User: The target is a VOC family protein: MPGRLPRRQAPGLPMICHDLTPLAPVSDMDDAIAFLTDTLGFTLSFRGEGYAHLRRDGATIRLLHSDDDLTDAARHQGYYIDVDDVDALHAHLSPVLGALPPECHQPPSDTAYGQREFVVVYEALMFVFGQPVEGS

The starting minibinder is: LSRRLVRVIRAAAEQLGLEVKSIEARPADEDYVELTVNIRLPEGVPPFNAERFGHGIARASKAREAVMSGYSEFRYLIPKEEAENQ

Predicted starting complex, target first:
């Protein structure tokens, strides 16, 4: 393939914003990193004191240690992750997801608003993986 | 208001653990209807589910404007053809 070129081959324009990565507060960095790597298939790219950066495909997240009471509903954080194939991703993760408490995982289902979604919850973080339902 | 859209609103709320309090529609102008949906977010239901609901209905109704207030009131400006679609 002559397409050995990196994804970011074009020169950066000086006014381009390239990405936004959420900052997710977590109470235990070791546990949160393990959740993202072992449960959701992220790869750890950097770890410092009370901070981590992880990536899965084009999706990135930063973890920030917090001493706040993360059981407070006002501290819930929701992340919608658009995926090409919800069922394929879920099937790939399913062995690990099946071991989660029932309140931390909802299997794929079609919503009335035209999205097929599955849900994984970690502490105050709610991850919704979604794709359009065909013909919606 | 279309029976289809009412069914979508009620089904979406049920799927997300939200309680529908009211669904009201009134003319906004000759081409648009103002749809107001009020819900209650029960204790223990993730607040993000209200956001999923609000945006989901905005898409399903082809809303030109969509606003959520206090995790409980959603106001949409929707085309008349969507408001009348069965």
């Amino acid at each position: 393939m002559p397409g050995r070129l990196p994804r970011r081959q074009a020169p950066g324009l000086p006014m381009i914003c390239h990405d936004l990565t959420p900052l997710a507060p977590v109470s235990d960095m070791d546990d949160a990193i393990a959740f993202l790597t072992d449960t959701l298939g992220f790869t750890l790219s950097f770890r410092g004191e009370g901070y981590a950066h992880l990536r899965r495909d084009g999706a990135t997240i930063r973890l920030l240690h917090s001493d706040d009471d993360l059981t407070d509903a006002a501290r819930h954080q929701g992340y919608y992750i658009d995926v090409d194939d919800v069922d394929a991703l879920h099937a790939h993760l399913s062995p690990v997801l099946g071991a989660l408490p029932p309140e931390c995982h909802q299997p794929p289902s079609d919503t009335a608003y035209g999205q097929r979604e599955f849900v994984v919850v970690y502490e105050a973080l709610m991850f919704v993986f979604g794709q359009p339902v065909e013909g919606s | 208001l279309s029976r289809r859209l009412v069914r979508v609103i009620r089904a979406a709320a049920e799927q997300l653990g939200l309680e529908v309090k009211s669904i009201e529609a009134r003319p906004a102008d000759e081409d648009y209807v103002e749809l107001t949906v009020n819900i209650r977010l029960p204790e223990g239901v993730p607040p993000f589910n209200a956001e999923r609901f609000g945006h989901g209905i905005a898409r399903a109704s082809k809303a030109r404007e969509a606003v959520m207030s206090g995790y409980s009131e959603f106001r949409y400006l929707i085309p008349k053809e969507e408001a009348e679609n069965q």

Model: Every structure and effect described here is computed by a prediction model, not measured.

User: In the binder, E51 has no steady target contact, while R52 forms a salt bridge with target E117 and rests against V128. Does E51I+R52Q help or hurt?

Model: It is predicted to hurt, so the starting design remains the current lead. The variant cannot be placed reliably on the target. Losing the salt bridge is a plausible cause, though either swap could be responsible.

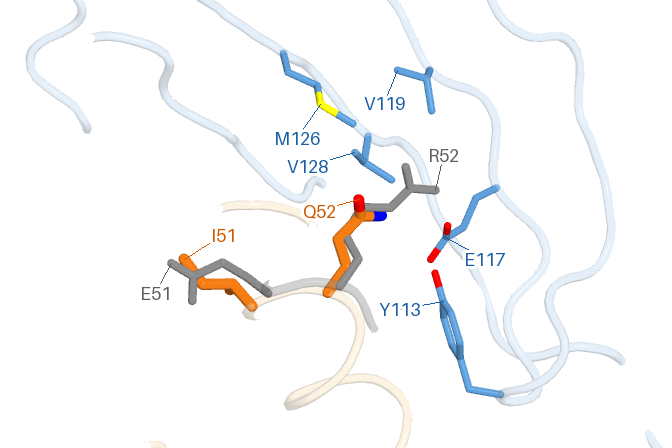
R52Q and E51I near target E117, M126 and V128, with old side chains gray, new ones orange and target residues blue. Here and below, any dashes link polar atoms that lie close in one sampled model; only those that persist from model to model count as bonds in the text.

User: With only that salt-bridging arginine changed, does the R52Q variant hold the target more tightly?

Model: Seemingly not; its predicted grip loosens, and its position is again uncertain. This swap is harmful by itself, probably because glutamine is shorter and has no charge to pair with target E117.

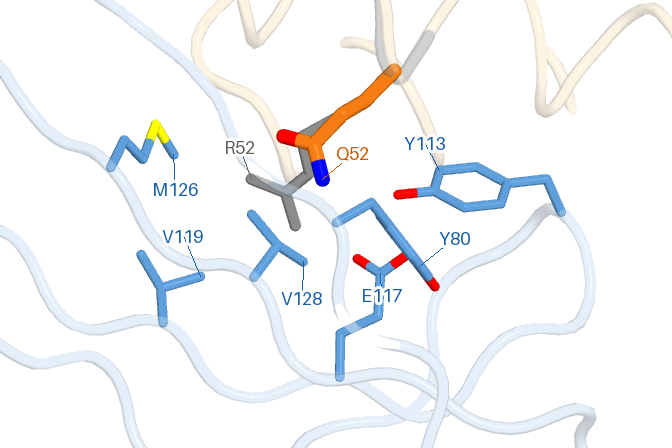
R52Q laid onto the earlier pose, near target E117, V119 and V128.

User: Binder V8 touches target A112, L16 grazes target Y113, and V67 has no steady contact. Does V8I+L16F+V67R compromise recognition?

Model: Yes, predicted recognition suffers, and the swaps are dropped. No clear binding arrangement emerges. All three side chains grow, so crowding is possible, but no single swap can be blamed.

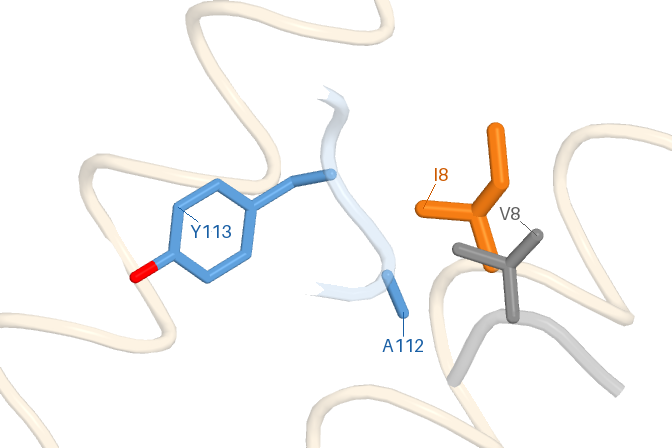
V8I beside target A112 and Y113.

User: Binder R59 hydrogen-bonds to target Q115, while E51 and Y71 lack steady contacts. Say we engineer in E51I+R59K+Y71S. Gain, loss, or no real change in binding?

Model: A predicted gain, and this design becomes the current lead. K59 keeps the positive charge and the bond to target Q115, while I51 and S71 make no steady contact. The contacts do not explain the improvement.

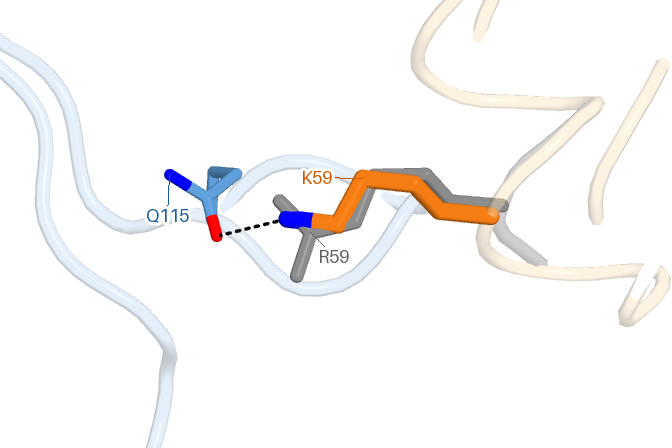
R59K beside target Q115.

User: Binder L16 brushes target Y113, and A60 sits against the same residue. Say whether L16Y+A60W hurts or helps binding.

Model: It hurts badly in the prediction, so the current lead stands. The binder finds no dependable position. Two bulky rings may overfill the space around target Y113, particularly where only alanine's methyl group sat.

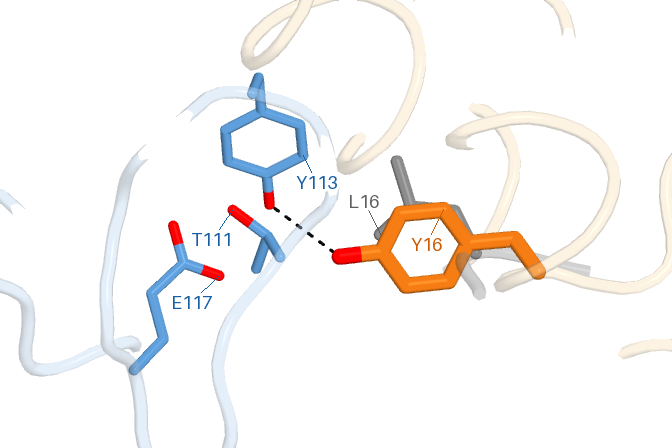
L16Y near target T111, Y113 and E117.

User: Binder V8 rests on target A112. Does V8I alone help or hurt?

Model: Neither, as modelled, so valine stays. Isoleucine touches the same alanine, and its extra carbon seems tolerated but unhelpful.

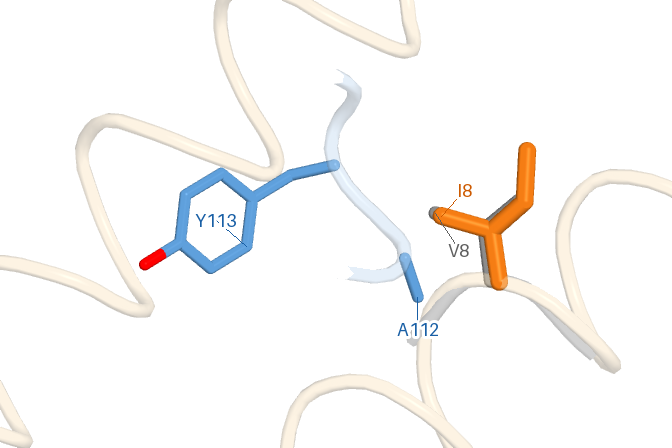
V8I next to target A112 and Y113.

User: Binder L16 skims target Y113, F48 lies against target G78, Y79, M126 and V128, and R52 engages target E117 and V128. Does the L16F+F48H+R52F variant hold on more tightly?

Model: Seemingly not; its computed grip loosens sharply, and it is set aside. Its placement is unresolved. Histidine makes a hydrophobic contact more polar, and F52 cannot form a salt bridge, so several losses may combine.

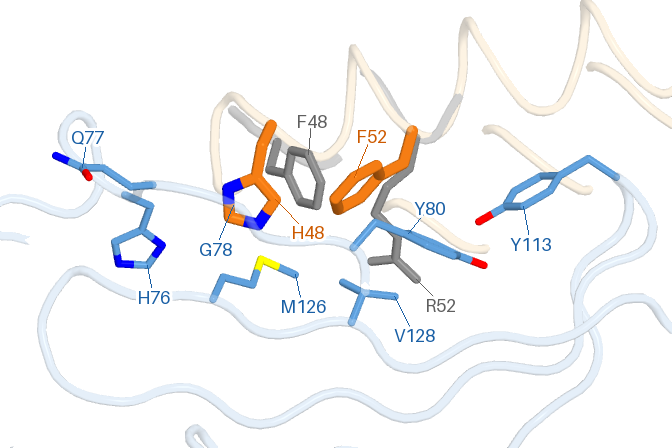
F48H and R52F laid onto the earlier pose, near target G78, M126 and V128.

User: Binder K59 hydrogen-bonds to target Q115. Does K59A compromise recognition?

Model: No, predicted recognition is essentially unaffected, and the current lead keeps lysine. Alanine loses the bond, while binder F48 gains packing and a backbone hydrogen bond with target H76. Either these compensate or the lost bond matters little in this pose.

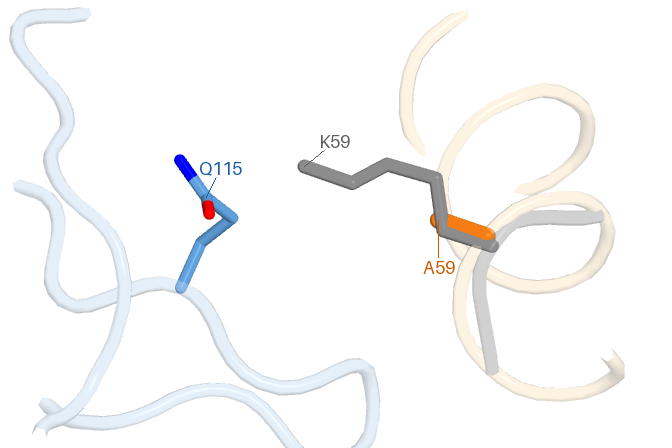
K59A beside target Q115.

User: Binder G56, in the second helix, only just reaches target Y113. Suppose we introduce G56V. Gain, loss, or no real change?

Model: A large predicted loss, so glycine stays. No convincing complex forms in the model. The helix probably passes too close to target Y113 to accommodate a branched side chain.

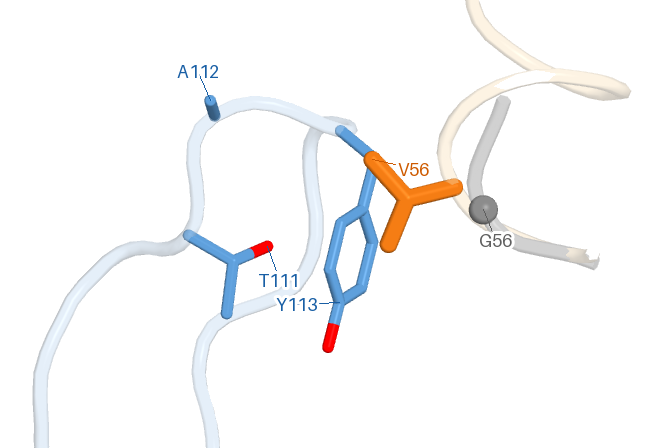
G56V laid onto the earlier pose, near target T111, A112 and Y113.

User: Binder V8 meets target A112, and F48 covers target G78, Y79, M126 and V128. Say whether V8L+F48W hurts or helps.

Model: It is expected to hurt greatly, and neither swap is kept. The binder's position becomes uncertain. Tryptophan may be too large for the phenylalanine site, although leucine could also contribute.

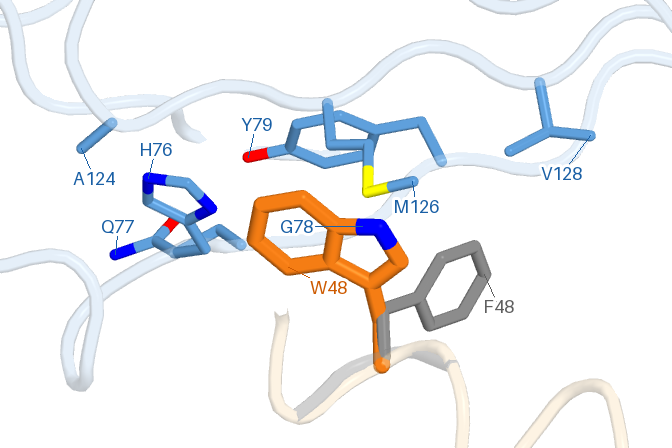
F48W laid onto the earlier pose, near target G78, Y79, M126 and V128.

User: Binder R10, in the first helix, has no steady target contact. Does R10K help or hurt?

Model: Neither, by prediction, so arginine remains. Lysine also stays off the target and preserves the charge, which likely explains the similar result.

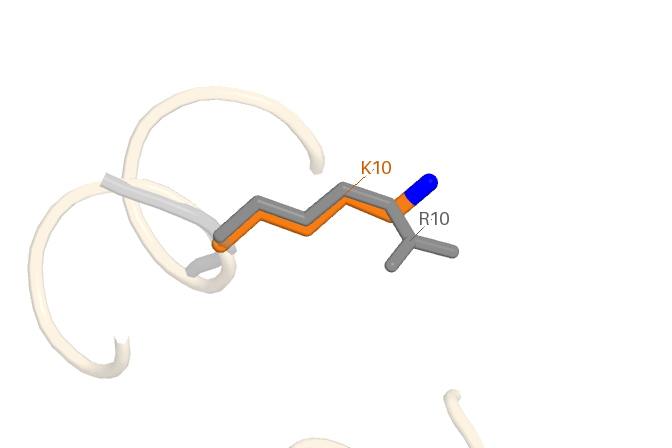
R10K, with no target residue close enough to draw.

User: Binder Q15 hydrogen-bonds to the backbone of target D110 and A112 and touches T111, while binder L16 grazes target Y113. Does the Q15R+L16Q variant hold on more tightly?

Model: Seemingly not; its modelled grip is far looser, and the current lead is unchanged. No reliable placement appears. Arginine may be unable to reproduce glutamine's backbone bonds, and Q16 removes hydrophobic surface, but their effects cannot be separated.

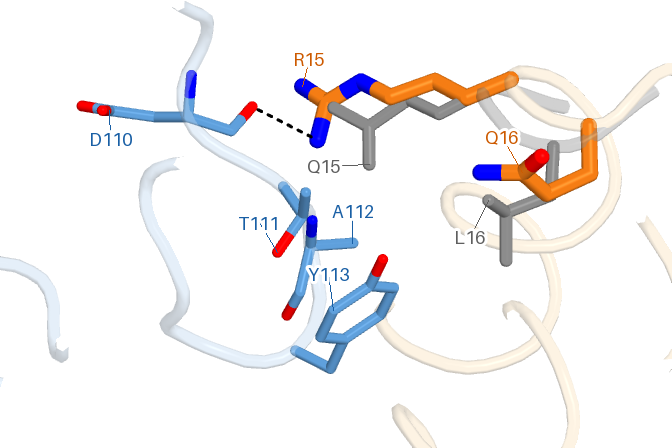
Q15R and L16Q near target D110, T111, A112 and Y113.

User: Binder N49 makes glancing contact with target M126. Does N49H compromise recognition?

Model: Yes, recognition is predicted to weaken, so asparagine stays. The model cannot settle on an arrangement. A ring may fit poorly beside binder F48, but so faint a contact explains little.

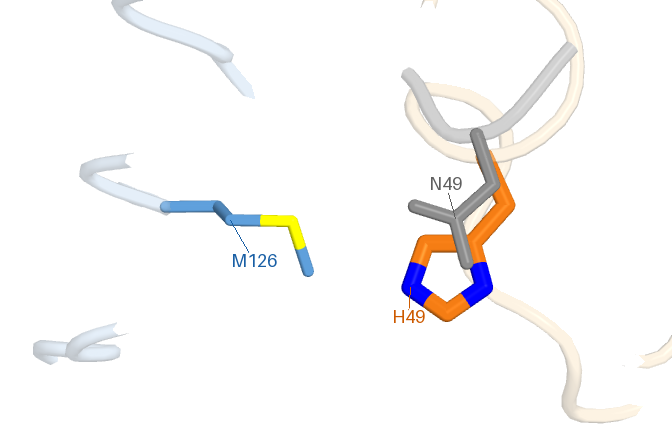
N49H beside target M126.

User: Binder H55, in the second helix, has no steady target contact. Say we engineer in H55L. Gain, loss, or no real change?

Model: A computed gain, making this the current lead. L55 settles against target G78, whose lack of a side chain probably leaves room for a nonpolar partner. The pose also shifts: binder V8 reaches target Y113, P47 meets target A73, and F48 moves from target G78 and Y79 to H76. Binder P46 leaves target M126.

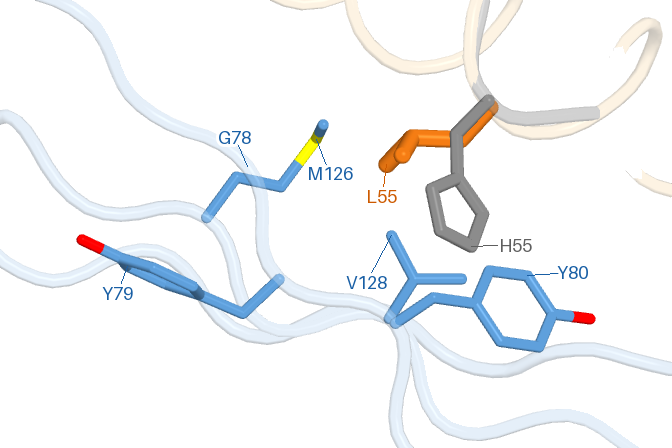
H55L near target G78, Y79 and Y80, with the old binder laid onto the new pose.

User: Binder L16 now has no steady target contact. Say whether L16F hurts or helps.

Model: It helps predicted binding and joins the current lead. F16 reaches target Y113, plausibly through favorable packing between aromatic rings. The earlier designs containing L16F fare worse, perhaps because of their other swaps or because they precede the shift in pose.

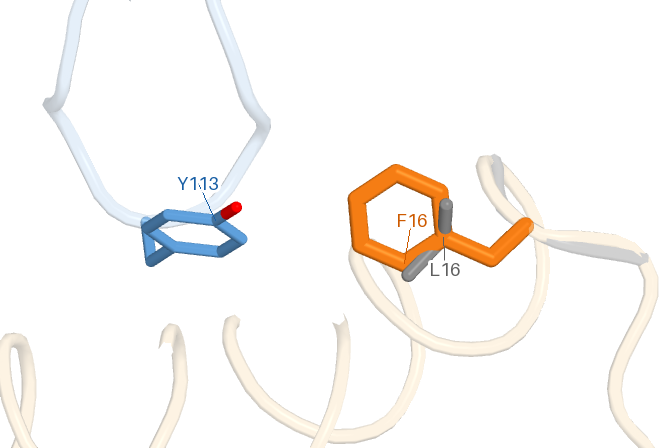
L16F beside target Y113, with the old binder laid onto the new pose.

User: Neither binder R64, in a loop, nor V67, in the third strand, steadily touches the target. Does R64P+V67S help or hurt?

Model: It helps in the prediction, and both swaps enter the current lead. P64 makes no steady contact, but S67 lies against target Y79. Binder A66 and M68 gain backbone-to-backbone hydrogen bonds with target Y80 and G78, respectively, much as neighboring strands pair. Proline may stiffen the loop and serine may permit a closer approach, though neither is tested alone.

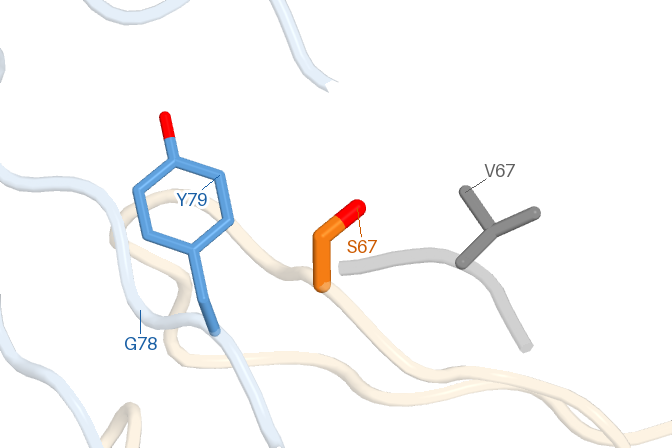
V67S near target G78 and Y79, with the old binder laid onto the new pose.

User: Binder K59 now rests against target Y80 and Q115 and forms a salt bridge with D82. Does the K59N variant hold on more tightly?

Model: Seemingly not; its predicted grip loosens greatly, so lysine stays. N59 touches only target Q115, and the contacts made by binder A66, S67 and M68 vanish. Lysine, dispensable in the earlier K59A design, apparently matters once its length and charge let it pair with target D82.

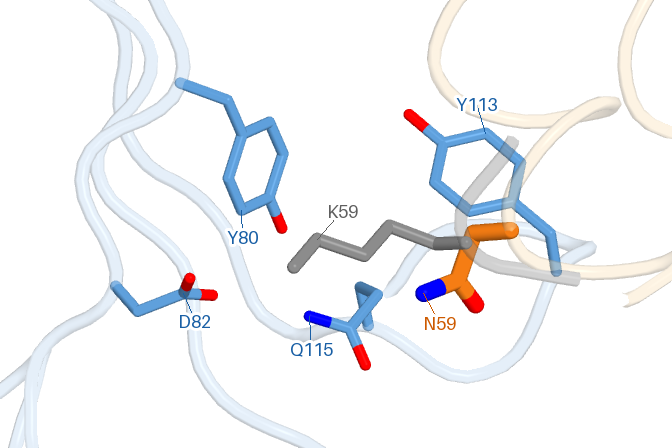
K59N near target Y80, D82 and Q115.

User: Binder R52 now hydrogen-bonds to target Q106, forms a salt bridge with E117, and touches V119 and M126. Does R52Q compromise recognition in this setting?

Model: Yes, severely in the model, so arginine stays. Q52 hydrogen-bonds to target E117 and still touches M126, but the salt bridge and the other partners are lost, as are the contacts of binder A66, S67 and M68. A neutral hydrogen bond seems a poor substitute for the charge pair.

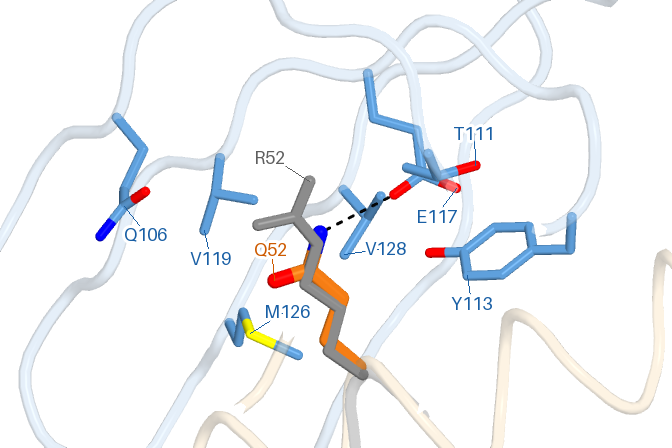
R52Q near target Q106, E117, V119 and M126.

User: Which design is best overall, and what does this target want from a binder?

Model: The best carries L16F+E51I+H55L+R59K+R64P+V67S+Y71S. It is predicted to bind far better than the start, with a confidently modelled interface.

Its sequence is: LSRRLVRVIRAAAEQFGLEVKSIEARPADEDYVELTVNIRLPEGVPPFNAIRFGLGIAKASKAPEASMSGSSEFRYLIPKEEAENQ

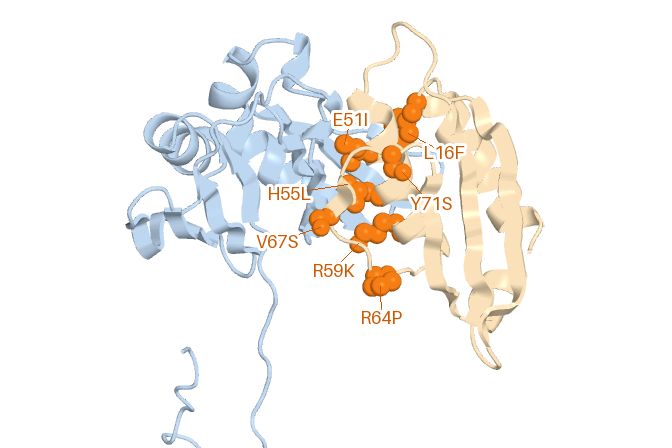
The whole final complex, with the target pale blue, the binder pale orange and side chains that differ from the start as orange spheres.

The predictions favor a first helix that surrounds target Y113 with the nonpolar V8, A12 and F16, while binder Q15 hydrogen-bonds to the target backbone at D110 and A112.

On the second helix, they favor hydrophobic side chains: F48 against target H76, V121, A124, L125 and M126, I51 against target H76 and M126, and L55 against target G78 and Y80. Long, positive side chains at binder positions 52 and 59 pair with target E117 and D82. Both appear to support the backbone pairing of binder residues 66 to 68 with the target strand from G78 to Y80.

The predictions disfavor neutral replacements for those two charges in the final pose, valine at binder position 56 and histidine at 49. Replacing binder Q15 or F48, or enlarging A60, also looks risky, though that evidence comes only from combined swaps.